The surface our binder covers is a patch of β-strands and adjoining loops on a single-stranded DNA-binding protein from Chloroflexota. A 93-residue minibinder lays two helices across it. Every structure and binding outcome here is computed, not measured.

Target: MTMNKILVIGNLGSDPEMRYTPNGNAVTSFSVATNRRYRTADGETREETEWFRVNAWNRLGETCNQYLQRGSKVYVEGTLTSDAYLANDGQPRASLDIRATEVRFLDSRNSSSVSNPSDTYPANAQRRESGQSSQVSDQDGEEFDDLPW

Starting binder: SESRDELIDLFLELLDEQIDRVNRYEDAAEEAGIDTEDLSDRAYDIFNAAFRRAERNGFKSEEDVLEVAQDVKVDIDEMIEEFGEEIAEAALQ

The predicted pose of the binder on its target:
């Protein structure tokens, strides 16, 4: 018996893209960034971002495409594979690919508590206060310009 | 020379052939009382890997798309055979 399971919590780097096969099978793709902060042996604080390419099929894919957008916070569970590619700068990189089996939407859906519901952005409900949107869901710590996809 | 969207559509059409094939196999197995959850999971790992490979290759040519699709067919053939052998071996237990 073996197991391959990965669990990530992070923010979308771009809007999902969905396609249907002719027979109606859906596949939805999006990227997720995770961030980690730690201290090196010499006392420096480092911040590390890891990118995952997530694909979700069929009903799960349709749900992801409907509810997620760039910056959405998600929990993703699935199977991890990796592959090598050459980045634009000629350096080898790894693509970390997740076939999602479960996705949970971690944005606050109770937008009534934030400056009130009249200015709500339903697809990105974690924008609770305009001055603090970056602390929760929209992701200011993310670097998008190096994505291989 | 086909456009990228046309090549994506071709790939997804070819993938559908194998998805339908797996669905038919699963239906028959379920009528025989065999649990197919593991088979379905294995199949979608194959489909997902193929989609990612074609996407990484950029859907550049019909030849590339057909090569990936043929590899899916071979992988599905092998997976179905292995599943059937596992079922037969378990029945001898």

Swaps are always in the binder. Each variant is built on, and compared with, the reference, our best design so far.

Problem: Would Ile8Thr/Asp20Glu/Arg56Gln be a gain or a loss for binding?

Solution: A large predicted loss, with no reliable pose. On helix 1, Ile8 rested against target Arg19 and Asp20 hydrogen-bonded to target Asn23. On helix 2, Arg56 formed a salt bridge with target Asp83. Neutral glutamine cannot keep that bridge, a plausible cost, though three simultaneous swaps obscure the cause.

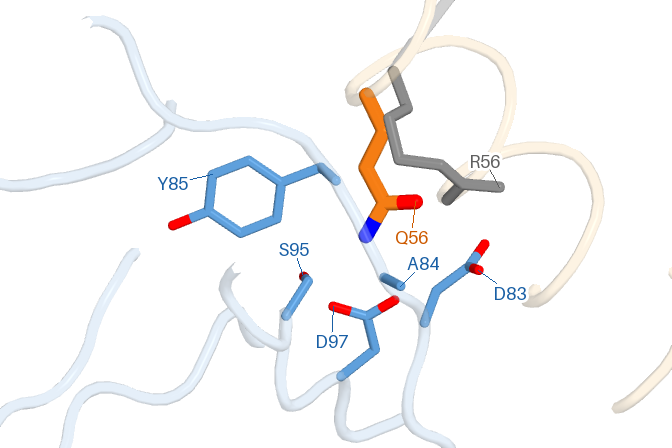
Arg56Gln overlaid on the earlier pose near target Asp83, Tyr85 and Asp97, with the old side chain gray, the new orange and target residues blue. Throughout, dashed lines are the polar contacts of just the one model drawn; the text goes by what most predictions agree on, which may be fewer bonds.

Problem: Suppose we introduce Asp9Gln/Glu13Ala. What happens to binding?

Solution: It is predicted to improve, and this variant becomes the reference. Asp9 had no lasting contact, whereas Gln9 grazes target Tyr20. Ala13 sits against target Pro22, as Glu13 did. Shedding two charges beside these uncharged rings may help, but neither swap can be credited alone.

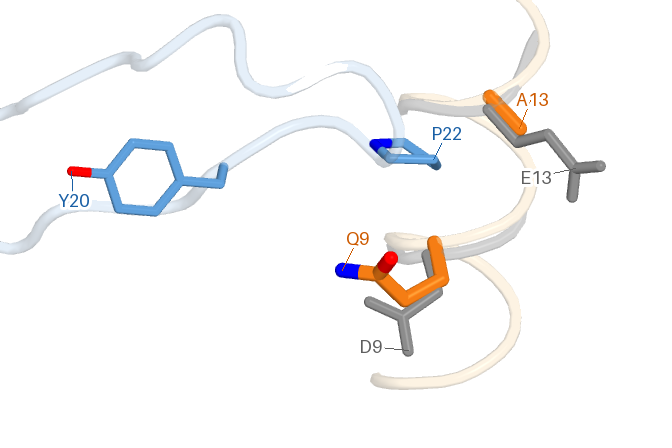
Asp9Gln/Glu13Ala with target Tyr20 and Pro22.

Problem: Would we expect Asp20Glu/Asn48Ser to bind less well than the reference?

Solution: No, comparable binding is expected, and the reference stays. Glu20 keeps the hydrogen bond to target Asn23. On helix 2, Ser48 gives up asparagine's hydrogen bond to target Trp57 but bonds to target Asn55, while still touching Trp57 and Arg99. One polar contact seems to replace another.

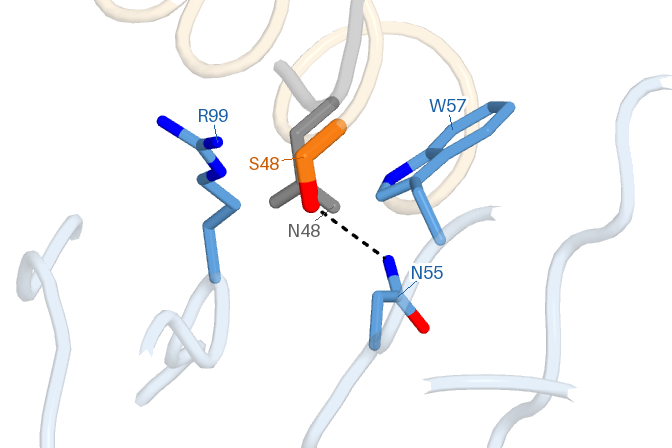
Asn48Ser with target Asn55, Trp57 and Arg99.

Problem: True or false: Asp45Asn/Glu55Gln changes binding very little.

Solution: True, by prediction, so we keep the reference. Helix 2 loses salt bridges to target Arg99 and Arg53, but Asn45 hydrogen-bonds to target Arg99 and Gln55 to target Ser29. These bonds, and new ones from binder Gln9 and Asn48, may compensate.

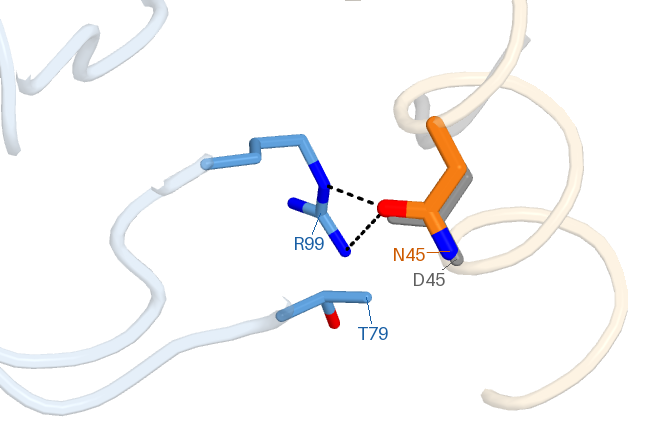
Asp45Asn with target Thr79 and Arg99.

Problem: Is Asp5Pro/Leu15Phe a gain or a loss?

Solution: A large computed loss. Pro5 forfeits the salt bridge to target Arg19, and proline may also distort helix 1. Phe15 still meets target Trp57, as leucine did, but the binder shifts position, perhaps to accommodate the ring.

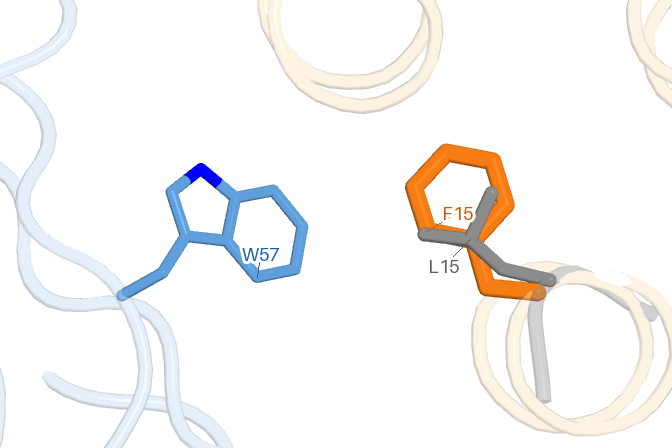
Leu15Phe with target Trp57.

Problem: Suppose we make Asp16Phe/Tyr44Asn. How does binding respond?

Solution: It would probably weaken sharply, and no dependable pose emerges. Asp16, on helix 1, hydrogen-bonded to target Thr21, Asn25 and the Asn23 backbone, which phenylalanine's side chain cannot do. Tyr44, on helix 2, lay against target Trp57 and Arg99 and bonded to Asn58. Asparagine offers far less packing surface.

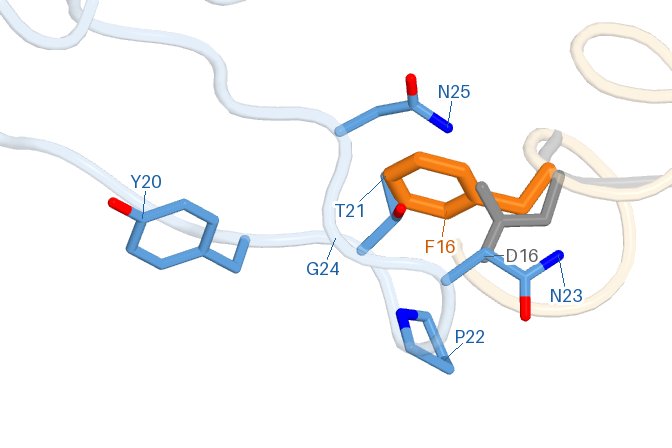
Asp16Phe overlaid on the earlier pose near target Thr21, Asn23 and Asn25.

Problem: Should we anticipate weaker binding from Tyr44Val/Glu55Gln/Arg56Gln?

Solution: Yes, much weaker binding is anticipated. Val44 keeps target Arg99 but loses Trp57 and Asn58. Gln56 merely brushes target Tyr85 and Ser95, where arginine bridged to Asp83 and Asp97. Gln55 again trades its salt bridge for target Ser29. That swap was tolerated earlier, so suspicion falls on the other two.

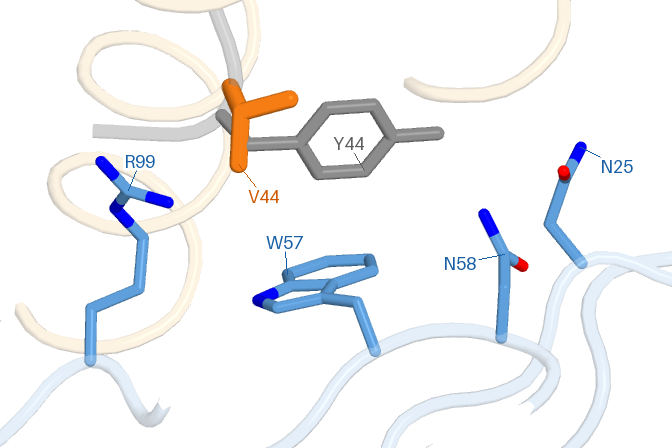
Tyr44Val with target Trp57, Asn58 and Arg99.

Problem: True or false: Asp5Met/Asp16Glu/Phe47Leu leaves binding nearly unchanged.

Solution: False; predicted binding deteriorates greatly. Met5 loses the bridge to target Arg19. Glu16 retains aspartate's hydrogen bonds, but binder Asp20 lets go of target Asn23, perhaps because the longer neighbour alters the fit. Leu47, on helix 2, still touches target Trp57, though without an aromatic ring.

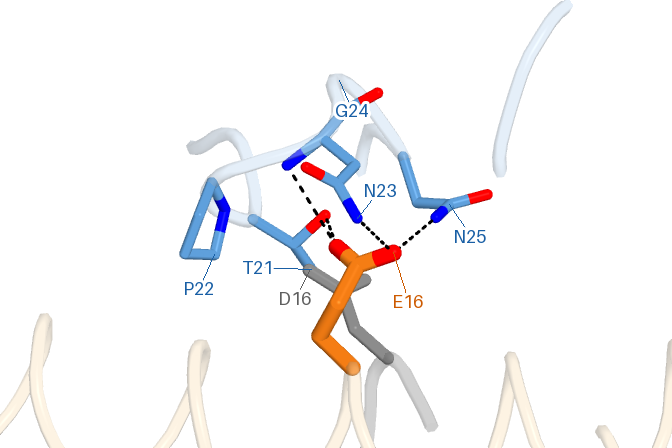
Asp16Glu with target Thr21, Pro22, Asn23 and Asn25.

Problem: Does Leu12Phe/Asp16Lys/Arg52Glu bring a gain or a loss?

Solution: A heavy predicted loss, without a credible pose. Leu12, on helix 1, fitted against target Arg19 and Thr21, where phenylalanine may be too bulky. Lys16 cannot accept the hydrogen bonds that aspartate could. On helix 2, Glu52 would put a negative charge beside target Asp97, arginine's former salt-bridge partner.

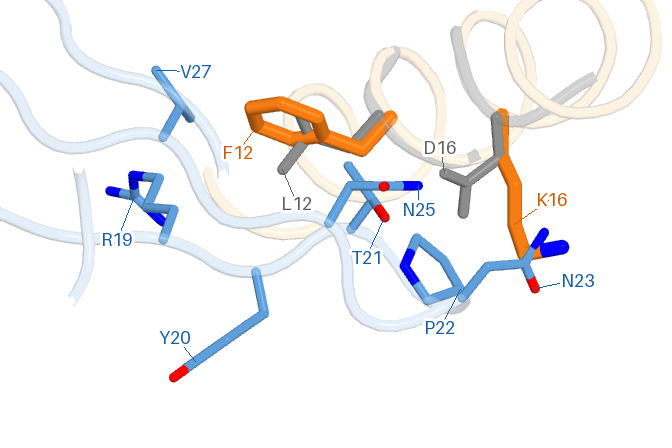
Leu12Phe/Asp16Lys overlaid on the earlier pose near target Arg19, Thr21, Asn23 and Asn25.

Problem: Suppose Leu12Lys/Asp41Arg/Arg52Lys is introduced. What follows?

Solution: Binding would likely fall steeply, and the binder finds no convincing placement. Lys12 would bring positive charge to leucine's spot beside target Arg19. Arg41, on helix 2, would face target Arg99, with which aspartate paired. Repulsion is a reasonable inference. Lys52 preserves its charge, though perhaps not arginine's bonds to target Ser95 and Asp97.

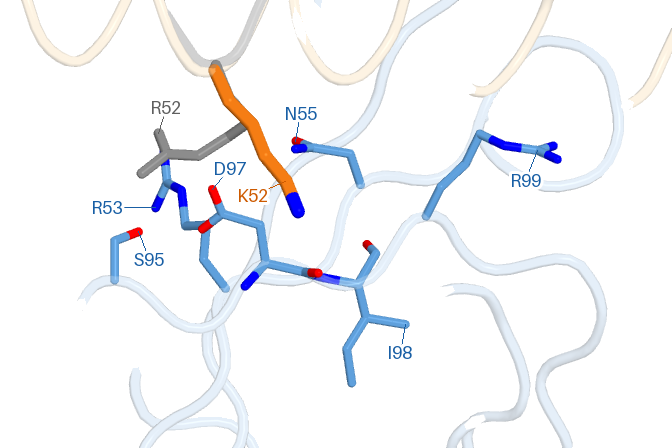
Arg52Lys overlaid on the earlier pose near target Arg53, Ser95 and Asp97.

Problem: Would we expect Asp16Arg/Phe47Ile to bind less well?

Solution: Yes, far less well, with no trustworthy predicted pose. Arginine is long and positive where compact Asp16 bonded to target Thr21, Asn23 and Asn25. Isoleucine removes the ring that met target Trp57. Either could be responsible.

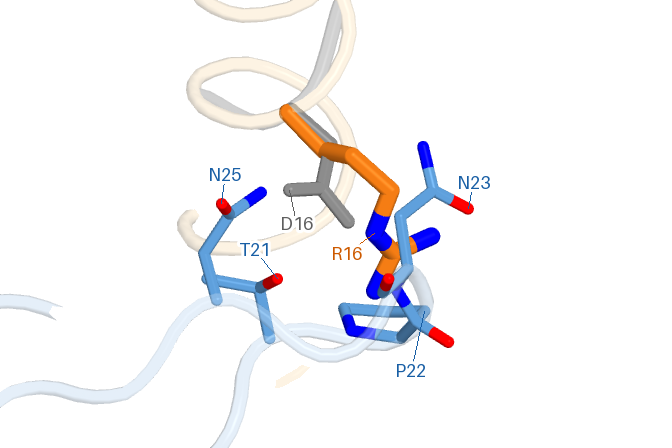
Asp16Arg overlaid on the earlier pose near target Thr21, Asn23 and Asn25.

Problem: True or false: Phe51Lys/Arg56Gln makes little difference.

Solution: False; modelled binding drops sharply and the pose is unresolved. Phe51, on helix 2, covered target Val27 and Trp57, a hydrophobic patch ill suited to a charged amine. Gln56 again removes the charge that paired with target Asp83 and Asp97, so we cannot blame Lys51 alone.

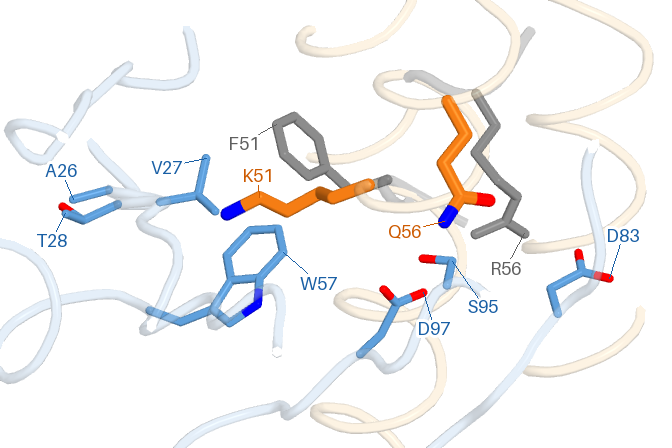
Phe51Lys/Arg56Gln overlaid on the earlier pose near target Val27, Trp57, Asp83 and Asp97.

Problem: Would Asp5Glu/Ile8Met/Ala49Lys be a gain or a loss?

Solution: A predicted gain, giving us a new reference. Glu5 keeps the bridge to target Arg19, while Met8 touches that arginine more lightly than isoleucine did. Position 49, on helix 2, makes no lasting contact before or after. Binder Phe51 now also reaches target Arg19 and Asn55, which may explain the benefit, though binder Glu55 nears the like-charged target Glu17. No single swap earns the credit.

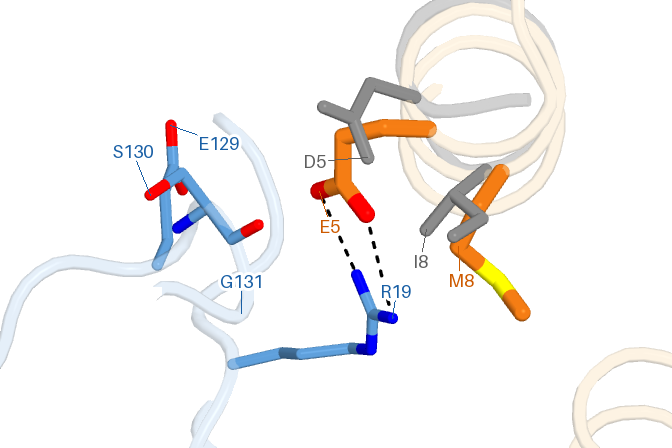
Asp5Glu/Ile8Met with target Arg19, Glu129, Ser130 and Gly131.

Problem: Suppose we try Glu5Arg/Phe47His. What happens to binding?

Solution: It would probably weaken greatly. Arg5 carries the same charge as target Arg19, and the bridge disappears. The smaller, more polar His47 only skims target Trp57. Binder Leu15 also leaves that tryptophan and Ala13 leaves target Pro22, suggesting that helix 1 loosens.

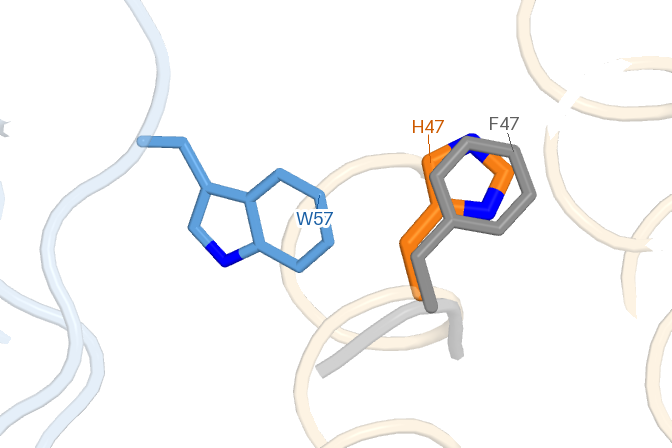
Phe47His with target Trp57.

Problem: Should we anticipate weaker binding from Gln9Met/Asp20Glu/Arg52Asn?

Solution: No, similar binding is anticipated, and the reference stands. Met9 settles against target Pro22, where glutamine only grazed Arg19 and Tyr20. Glu20 loses target Asn23. Asn52 surrenders target Ser95 and Asp97 but bonds to Asn55 and removes a positive charge beside target Arg53. These changes may cancel.

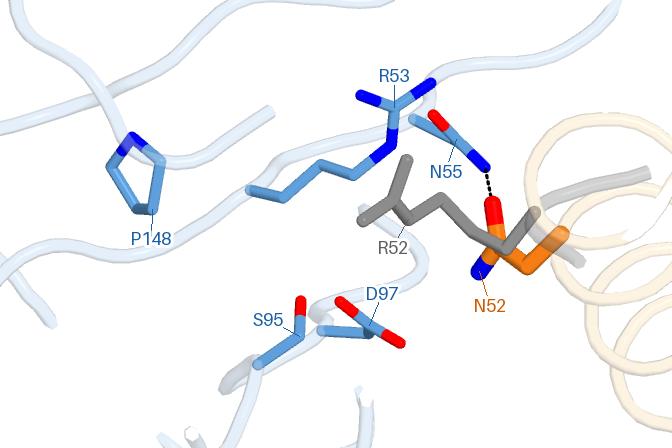
Arg52Asn with target Arg53, Asn55, Ser95 and Asp97.

Problem: True or false: Leu12Gln/Arg53Lys hardly alters binding.

Solution: False; predicted binding is far worse, with no secure pose. Polar glutamine replaces the leucine packed against target Arg19 and Thr21. The binder's own Arg53, on helix 2, bridged to target Asp83. Lysine keeps that charge, making position 12 the likelier, though unproven, cause.

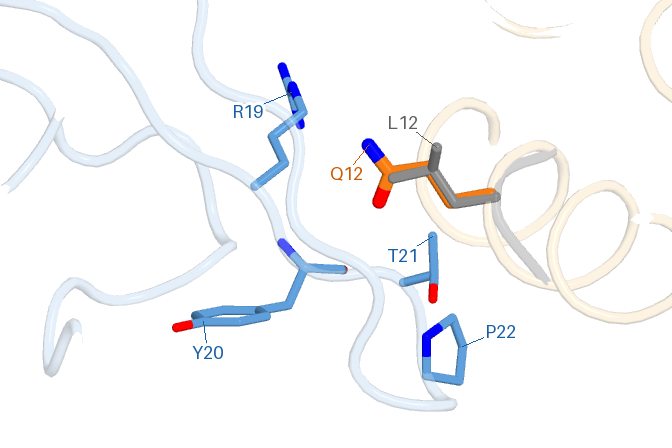
Leu12Gln overlaid on the earlier pose near target Arg19 and Thr21.

Problem: Is Gln9Tyr/Tyr44Glu/Glu55Asp a gain or a loss?

Solution: A large computed loss. Tyr9 gains packing on target Pro22. Glu44 still touches target Trp57 and adds a bridge to Arg99, but loses Asn58. Asp55 keeps target Arg53 and drops Ser29. These contacts do not readily explain so large a fall; the missing ring at position 44 may matter.

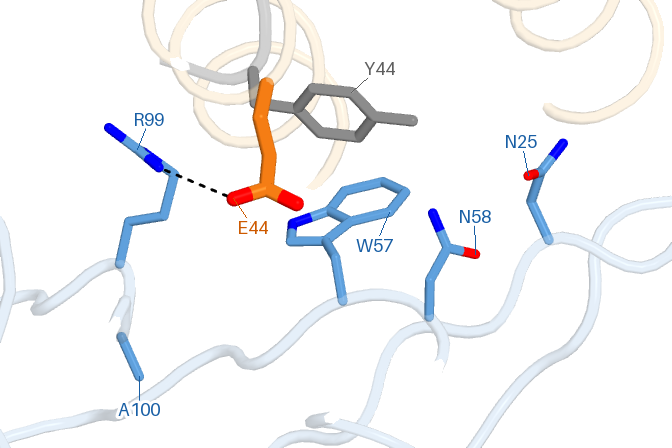
Tyr44Glu with target Trp57, Asn58 and Arg99.

The best design overall carries Asp5Glu/Ile8Met/Asp9Gln/Glu13Ala/Ala49Lys. It is predicted to bind better than the start, with a confidently modelled interface.

Final binder: SESREELMQLFLALLDEQIDRVNRYEDAAEEAGIDTEDLSDRAYDIFNKAFRRAERNGFKSEEDVLEVAQDVKVDIDEMIEEFGEEIAEAALQ

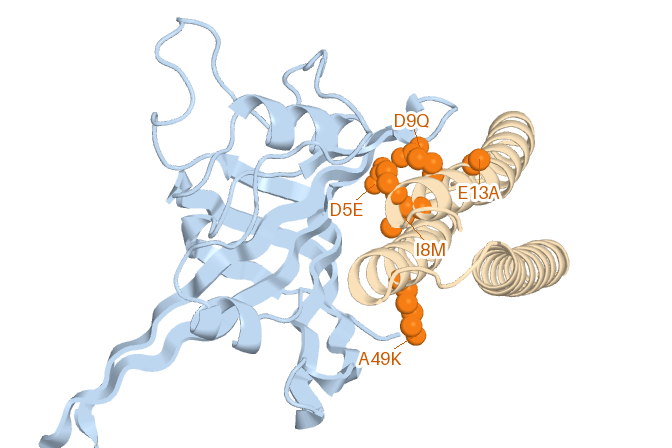
The final complex, target pale blue and binder pale orange, with side chains that differ from the start as orange spheres.

What does this target want? Since swaps came in groups, each lesson is an inference. On helix 1, the predictions favor an acid at position 5 and leucine at 12 for target Arg19, and compact Asp16 for target Thr21, Asn23 and Asn25. On helix 2, they favor aromatic Tyr44, Phe47 and Phe51 around target Trp57, joined by Leu15 from helix 1. They also favor Asp41 facing target Arg99, and arginines at 53 and 56 facing target Asp83, with Arg56 also reaching Asp97.

Binder positions 9, 20, 45, 48, 52 and 55 tolerate some substitutions, often by finding new partners. The predictions argue against positive charges facing target Arg19 or Arg99, proline at position 5, longer or bulkier residues at 16, and stripping away the rings around target Trp57.